Mutating a nanobody against a bacterial RNA-binding protein

The target was a bacterial RNA-binding protein, or possibly one domain of it. Its binding site combined strands and loops bearing hydrophobic, polar and charged side chains.

Target sequence: MRTVSRMDYQPGCLARSLAGHDKGQYYVILSVDGERALLADGRTRTQGHPKRKNIRHIQVVKNCLVREFPVSDEELYARLKSFVECISGVGER

Starting nanobody: EVQLVESGGGVVQPGGSLRLSCVASRILFDDDIFAWYRQTPGNQRDWLATIASPRTILYADSVKGRFTVSRDNAKNTVYLQMNSLRPEDTALYYCRDGDSGYWGQGTLVTVSS

Here is the predicted structure of the unmutated complex.
């Protein structure tokens, strides 16, 4: 039996925090090492100042938001913001 | 509060190599996050590399394959080995504690022909 899905935690995926003071915030996964993920949004948490969370405390929302690294923090933020605004209805055209 | 002191900057010819050091005021562990940045006058600090664990090291496209980050926890030191240096690598180089966000004071690297 396999319980692994396409929503597995991988670099480039968009994730949402499920717990802690940042609950509900969105990040791009930079890396996964064991059960620990490094996360960045390109603004508050950058690739030089990332957030570390257990994968159990995040939910993958979209695969392949970022297809290839490296990318700049500006591009990370732009892609993240564009997608989050799309799914929340906040970003009007 | 974490203090970071960069050193090892200097003048080097194009194609040359230089190794920068960043000494932290705290004991370092393998999962501590450190990053290197550089800045030219009038511009924002550019992210270059992050070391988050022995297995997780990230590089900006502009330096990938030329620069290598490493650490020596016994010496509380993070290194940036810079090879194949180019004039556009001339900048003030900063170390940043990736967990706390604190910056060092910087060390100047000049690559001139």
């Amino acid at each position: 039996m396999r319980t692994v899905s396409r929503m597995d935690y991988q670099p480039g995926c968009l994730a949402r925090s499920l717990a802690g003071h940042d609950k509900g915030q969105y990040y791009v996964i930079l890396s996964v090492d064991g059960e620990r993920a490094l996360l960045a949004d390109g603004r508050t948490r950058t690739q030089g100042h990332p957030k570390r969370k257990n994968i159990r405390h995040i939910q993958v929302v979209k695969n392949c938001l970022v297809r290839e690294f490296p990318v700049s923090d500006e591009e990370l933020y732009a892609r993240l913001k564009s997608f989050v605004e799309c799914i929340s209805g906040v970003g009007e055209r | 509060e974490v203090q970071l002191v960069e050193s090892g900057g200097g003048v080097v010819q194009p194609g040359g190599s230089l190794r920068l050091s960043c000494v932290a005021s705290r004991i370092l562990f393998d999962d501590d996050i450190f990053a290197w940045y550089r800045q030219t006058p009038g511009n924002q600090r550019d992210w270059l590399a992050t070391i988050a664990s022995p297995r997780t090291i990230l590089y900006a496209d502009s330096v990938k394959g030329r620069f290598t980050v490493s650490r020596d926890n016994a010496k509380n030191t993070v290194y940036l080995q810079m090879n194949s240096l180019r004039p556009e690598d001339t900048a003030l180089y900063y170390c940043r504690d990736g967990d706390s966000g604190y910056w060092g004071q910087g060390t100047l690297v000049t690559v001139s022909s």

All structures and binding effects described here were predicted by computation, and none is an experimental finding. Each variant was compared with its parent, the best design up to that point. Mutations always refer to the nanobody, numbered sequentially rather than by an antibody scheme.

1. Ala52 to Thr altered a CDR2 residue that rested against target Leu38. The variant was predicted to bind more loosely than the parent. It had no reliable pose, but threonine's branched side chain may have been too large for the space beside the leucine.

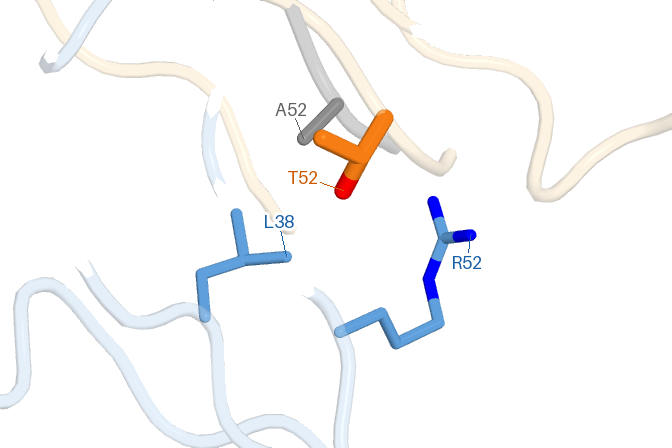
Ala52 to Thr near target Leu38 and Arg52, with the old side chain gray, the new one orange and target residues blue. Only one of the repeated predictions is pictured each time, with dashes for its possible hydrogen bonds; the text counts only contacts that most of the models share.

2. Ala52 to Asp came with Thr56 to Trp, also in CDR2. The alanine met target Leu38, while the threonine grazed target Ser31, Asp33 and Leu38. The resulting nanobody was modelled as a looser binder, its placement uncertain. Either a charge against leucine or the bulky indole could have been responsible.

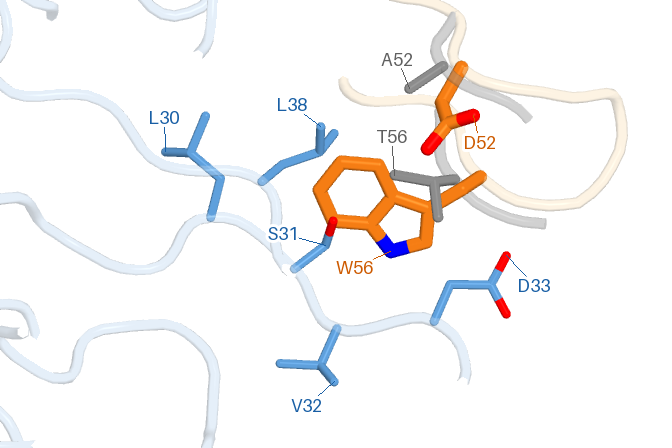
Ala52 to Asp and Thr56 to Trp on the parent's pose, near target Ser31, Asp33 and Leu38.

3. Ala52 to Val put a larger hydrophobic residue at the contact with target Leu38. This appeared to hurt predicted binding badly. No dependable pose emerged, but since nonpolar valine and polar threonine both lost, size seemed the likelier problem.

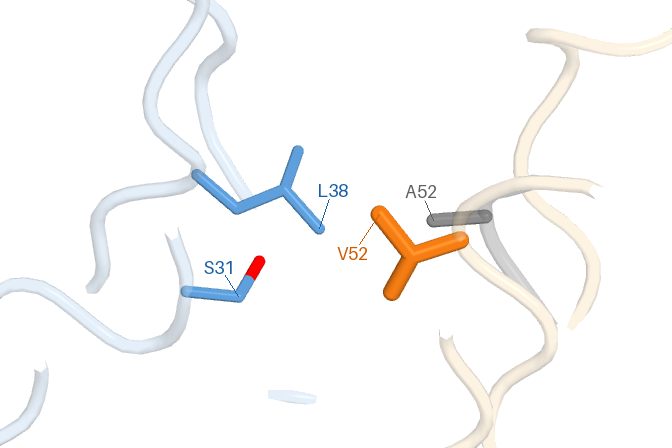
Ala52 to Val on the parent's pose, near target Ser31 and Leu38.

4. Pro54 to Ser and Arg55 to Asp changed adjacent CDR2 residues. The proline had no steady contact, and the arginine brushed target Asp33. Computed affinity was lower than the parent's, and the pose was unresolved. The loop may have lost rigidity, or the two aspartates may have repelled each other.

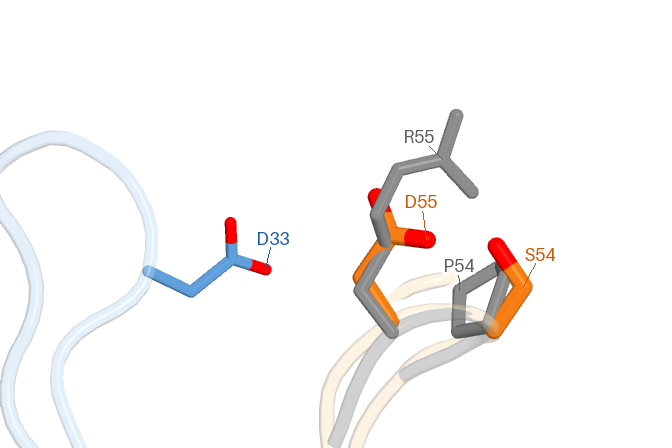
Pro54 to Ser and Arg55 to Asp near target Asp33.

5. Thr50 to His, in CDR2, accompanied Asp99 to Thr, in CDR3. The threonine hydrogen-bonded to the backbone of target Gln47, and the aspartate formed a salt bridge with target Arg52. With both installed, the model gave an inferior binder that it could not place reliably. Two polar interactions were at risk, so neither mutation could be singled out.

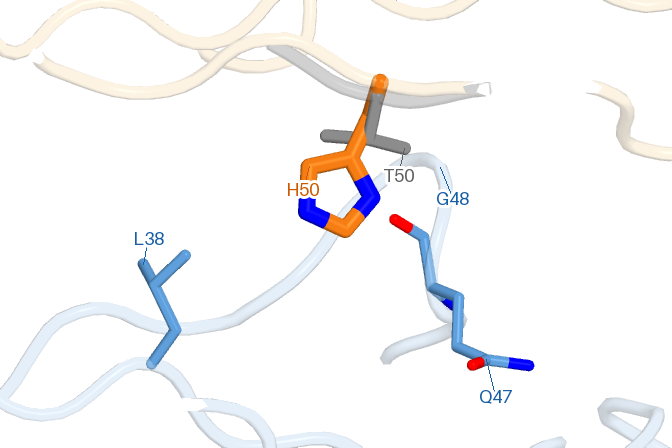
Thr50 to His on the parent's pose, near target Leu38, Gln47 and Gly48.

6. Ile33 to Gly, in CDR1, was paired with Gly98 to Lys, in CDR3. The isoleucine lay against target Pro50 and Arg52, and the glycine's backbone hydrogen-bonded to target His49. Predicted binding was far looser, with no settled pose. Stripping away hydrophobic surface and crowding a close backbone contact were both plausible causes.

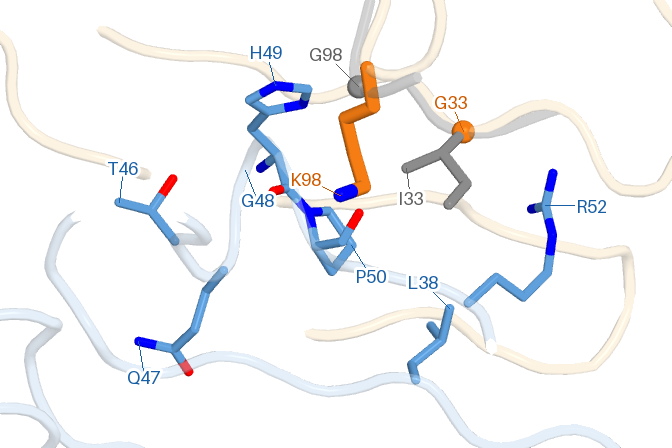
Ile33 to Gly and Gly98 to Lys on the parent's pose, near target His49, Pro50 and Arg52.

7. Ile33 to Phe alone changed the side chain lying on target Pro50 and Arg52. The result was a much looser binder in the model. Its contacts could not be trusted, but the loss suggested that this spot needed isoleucine's shape as well as its hydrophobicity.

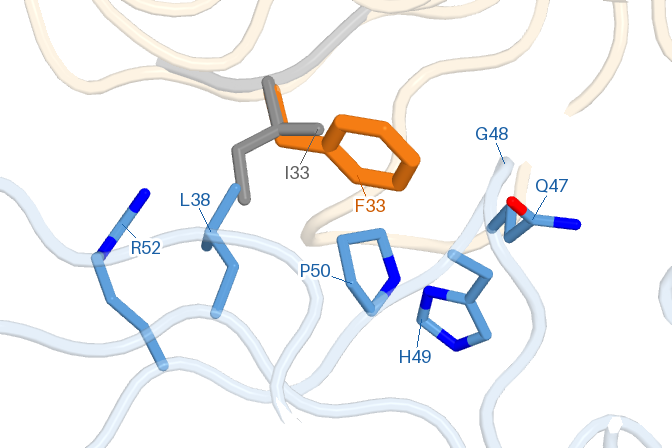
Ile33 to Phe on the parent's pose, near target Pro50 and Arg52.

8. Thr50 to Val replaced the residue hydrogen-bonded to the backbone of target Gln47. This seemed to hurt predicted binding and left the pose uncertain. Valine has nearly threonine's shape but no hydroxyl, so the missing hydrogen bond was the likely cost.

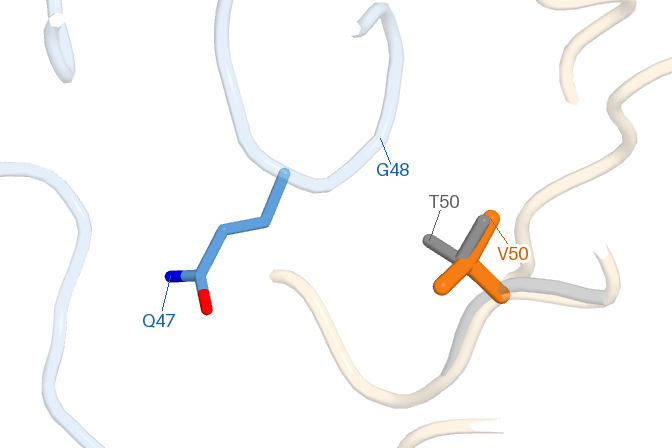
Thr50 to Val on the parent's pose, near target Gln47 and Gly48.

9. Thr56 to Ser came with Ser100 to Thr, in CDR3. Thr56 skimmed target Ser31, Asp33 and Leu38, and Ser100 skimmed target His49. Computed affinity was higher, and this variant became the parent. Ser56 now hydrogen-bonded to target Ser31, while Thr100 remained marginal. Losing a methyl may have freed the hydroxyl to turn toward its partner, although neither mutation was tested alone.

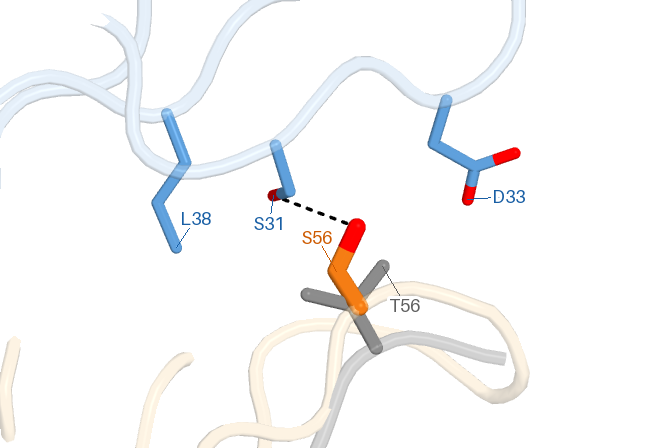
Thr56 to Ser near target Ser31, Asp33 and Leu38.

10. Gly98 to Phe and Asp99 to Tyr put two aromatic rings into CDR3. The glycine's backbone bonded to target His49, which the aspartate only grazed in this parent. With these in place, the predicted binder was far inferior and lacked a credible pose. The rings may have kept the loop from approaching the histidine.

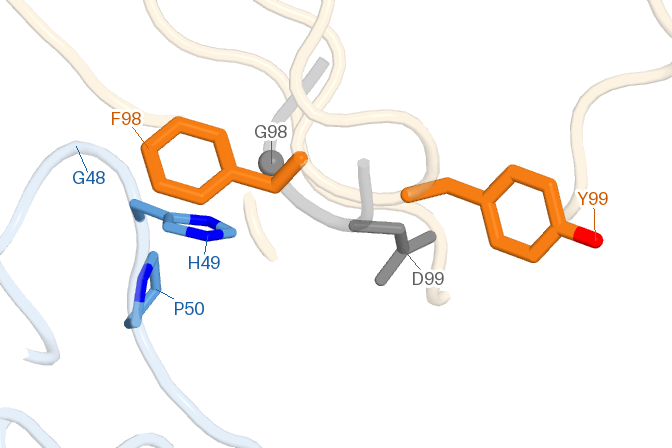
Gly98 to Phe and Asp99 to Tyr on the parent's pose, near target Gly48, His49 and Pro50.

11. Leu58 to Phe, in CDR2, was combined with Arg96 to His, in CDR3. The old residues leaned on target Leu30 and His49, respectively. Binding was predicted to be much looser, and no firm arrangement emerged. A rigid ring might have fitted poorly in place of either flexible side chain.

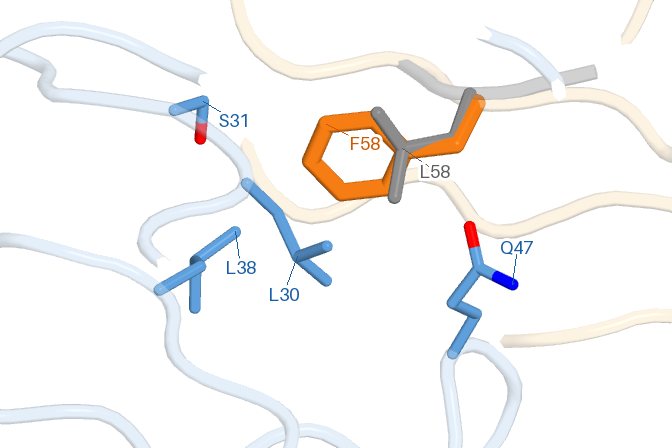
Leu58 to Phe near target Leu30, Ser31, Leu38 and Gln47.

12. Thr50 to Val and Ser56 to Ala removed the hydroxyls that bonded to the backbone of target Gln47 and to target Ser31. The modelled outcome was a looser binder with an uncertain pose. That fitted the loss of hydrogen bonds, but Val50 had already lost alone, so the cost of Ala56 remained unknown.

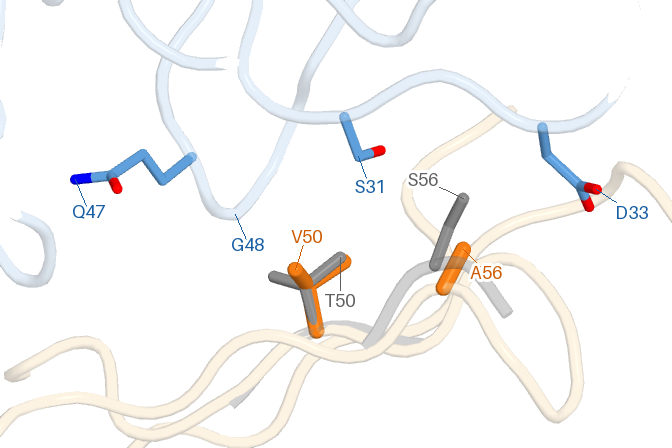
Thr50 to Val and Ser56 to Ala on the parent's pose, near target Ser31 and Gln47.

13. Gly98 to Leu and Asp99 to Ser changed the backbone-bonded glycine and its lightly touching neighbour at target His49. The pair appeared to weaken predicted binding, leaving no reliable pose. All three replacements of Gly98 had lost, hinting that a side chain was unwelcome there, though each came with a second mutation.

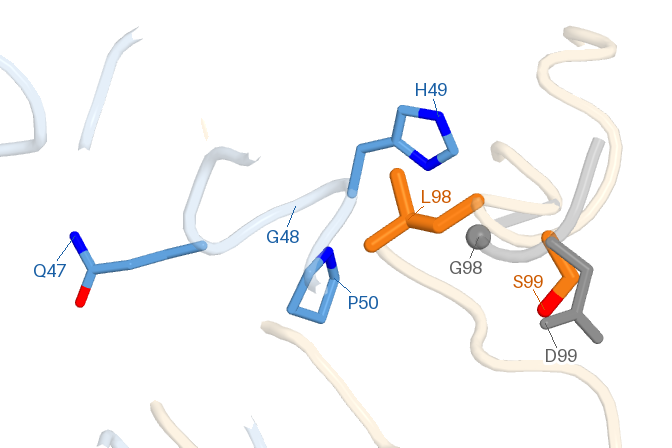
Gly98 to Leu and Asp99 to Ser on the parent's pose, near target Gly48, His49 and Pro50.

14. Asp32 to Asn removed a charge from a CDR1 residue with no steady target contact. Computed affinity rose, and the mutation was carried forward. Asparagine made no steady contact either, so the contacts did not explain the gain.

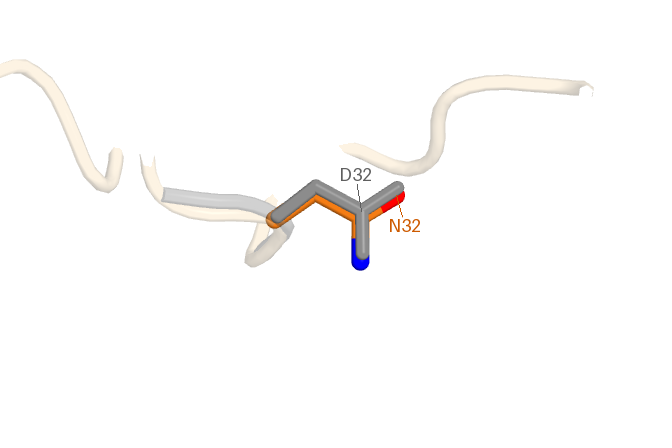
Asp32 to Asn, with no target residue close enough to draw.

15. Arg55 to Asp, alone this time, reversed the charge of a residue that now rested against target Asp33. With it installed, the nanobody was expected to be a far inferior binder. The pose was unresolved, but replacing an attraction to the target's carboxylate with repulsion was a likely reason.

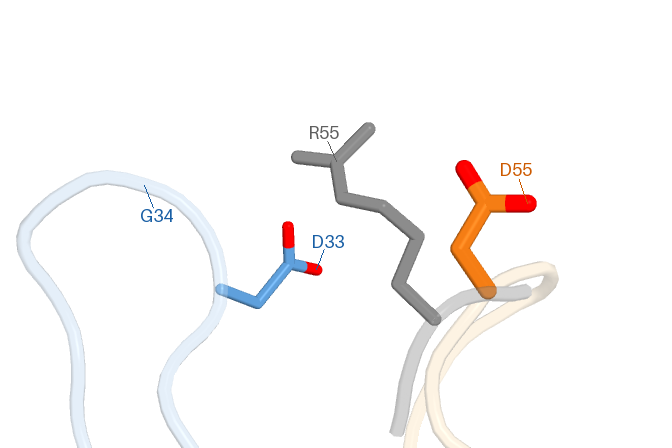
Arg55 to Asp near target Asp33 and Gly34.

16. Ala35 to Leu, in CDR1, joined Tyr59 to Phe, in CDR2. The alanine sat against target Gly48, and the tyrosine brushed target Pro70. Predicted binding was far looser, without a trustworthy pose. Leucine may have overfilled the gap beside the glycine, although the lost tyrosine hydroxyl could also have mattered.

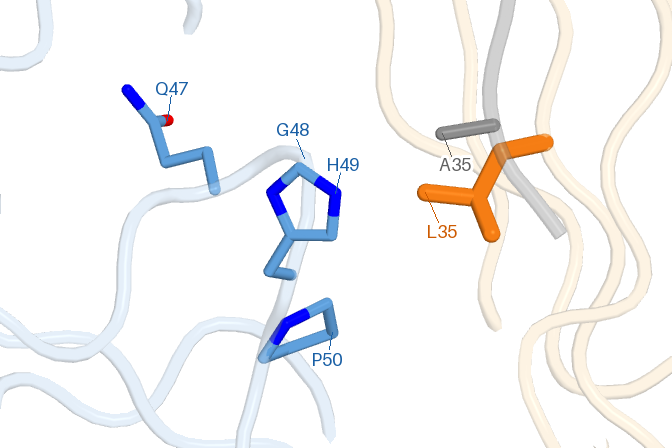
Ala35 to Leu near target Gln47, Gly48, His49 and Pro50.

17. Asn32 to His changed a CDR1 residue that still lacked a steady contact. The model gave a tighter binder, which became the parent. His32 only grazed target Arg52. Elsewhere, Thr50 gained contact with target Pro50, while framework Tyr37 lost target Gly48 and Arg96 lost target His49. The benefit may therefore have come indirectly, from a small shift in how the nanobody sat.

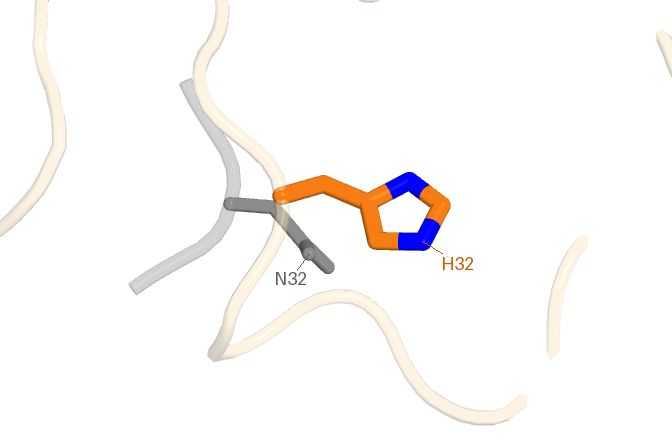
Asn32 to His, with no target residue close enough to draw.

18. Arg55 to Pro replaced a residue that by now both lay against target Asp33 and formed a salt bridge with it. This seemed to damage predicted binding severely, and the variant could not be placed with confidence. As with aspartate, the positive charge was gone, and proline may also have distorted CDR2.

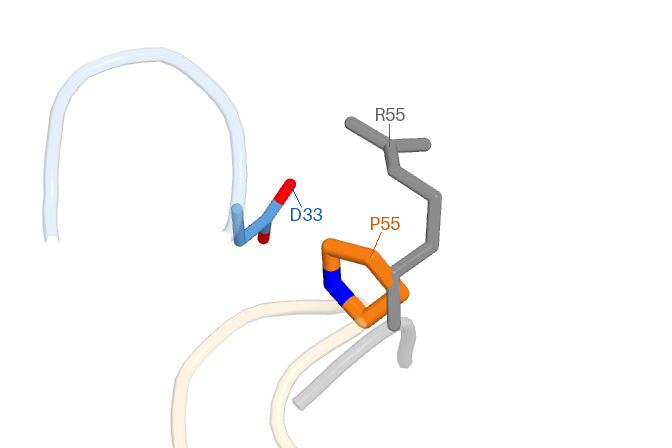
Arg55 to Pro on the parent's pose, near target Asp33.

The best design was variant 17, carrying Asp32 to His, Thr56 to Ser and Ser100 to Thr. It was predicted to bind far better than the starting nanobody, with moderate confidence in its interface.

Final nanobody: EVQLVESGGGVVQPGGSLRLSCVASRILFDDHIFAWYRQTPGNQRDWLATIASPRSILYADSVKGRFTVSRDNAKNTVYLQMNSLRPEDTALYYCRDGDTGYWGQGTLVTVSS

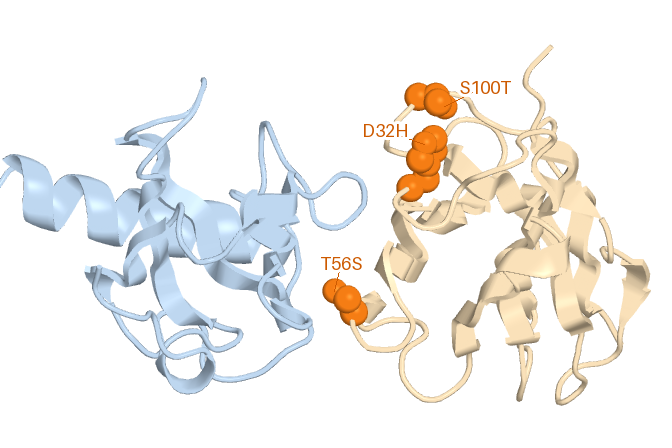
The final complex, with the target pale blue, the nanobody pale orange and side chains that differ from the start as orange spheres.

For this target, the predictions favored a close fit with well-placed polar groups. In CDR2, that meant a small Ala52 against target Leu38, a hydroxyl at Thr50 for the backbone of target Gln47, and a positive Arg55 beside target Asp33. Ser56, bonded to target Ser31, belonged to a favored pair. In CDR1, Ile33 suited target Pro50 and Arg52, and position 32 did better with asparagine, then histidine, than with aspartate.

Gly98 at target His49, Ala35 at target Gly48 and Leu58 at target Leu30 seemed worth keeping, though they were changed only in pairs. Other modelled contacts went untested: the Asp31 backbone with target Arg52, Ser53 with target Asp33, framework Trp47 with target Gln47 and Gly48, and framework Asp61 and Lys64 with target Pro70. Above all, the predictions argued against adding bulk at snug contacts, removing the Thr50 hydroxyl, or giving up the positive charge facing target Asp33.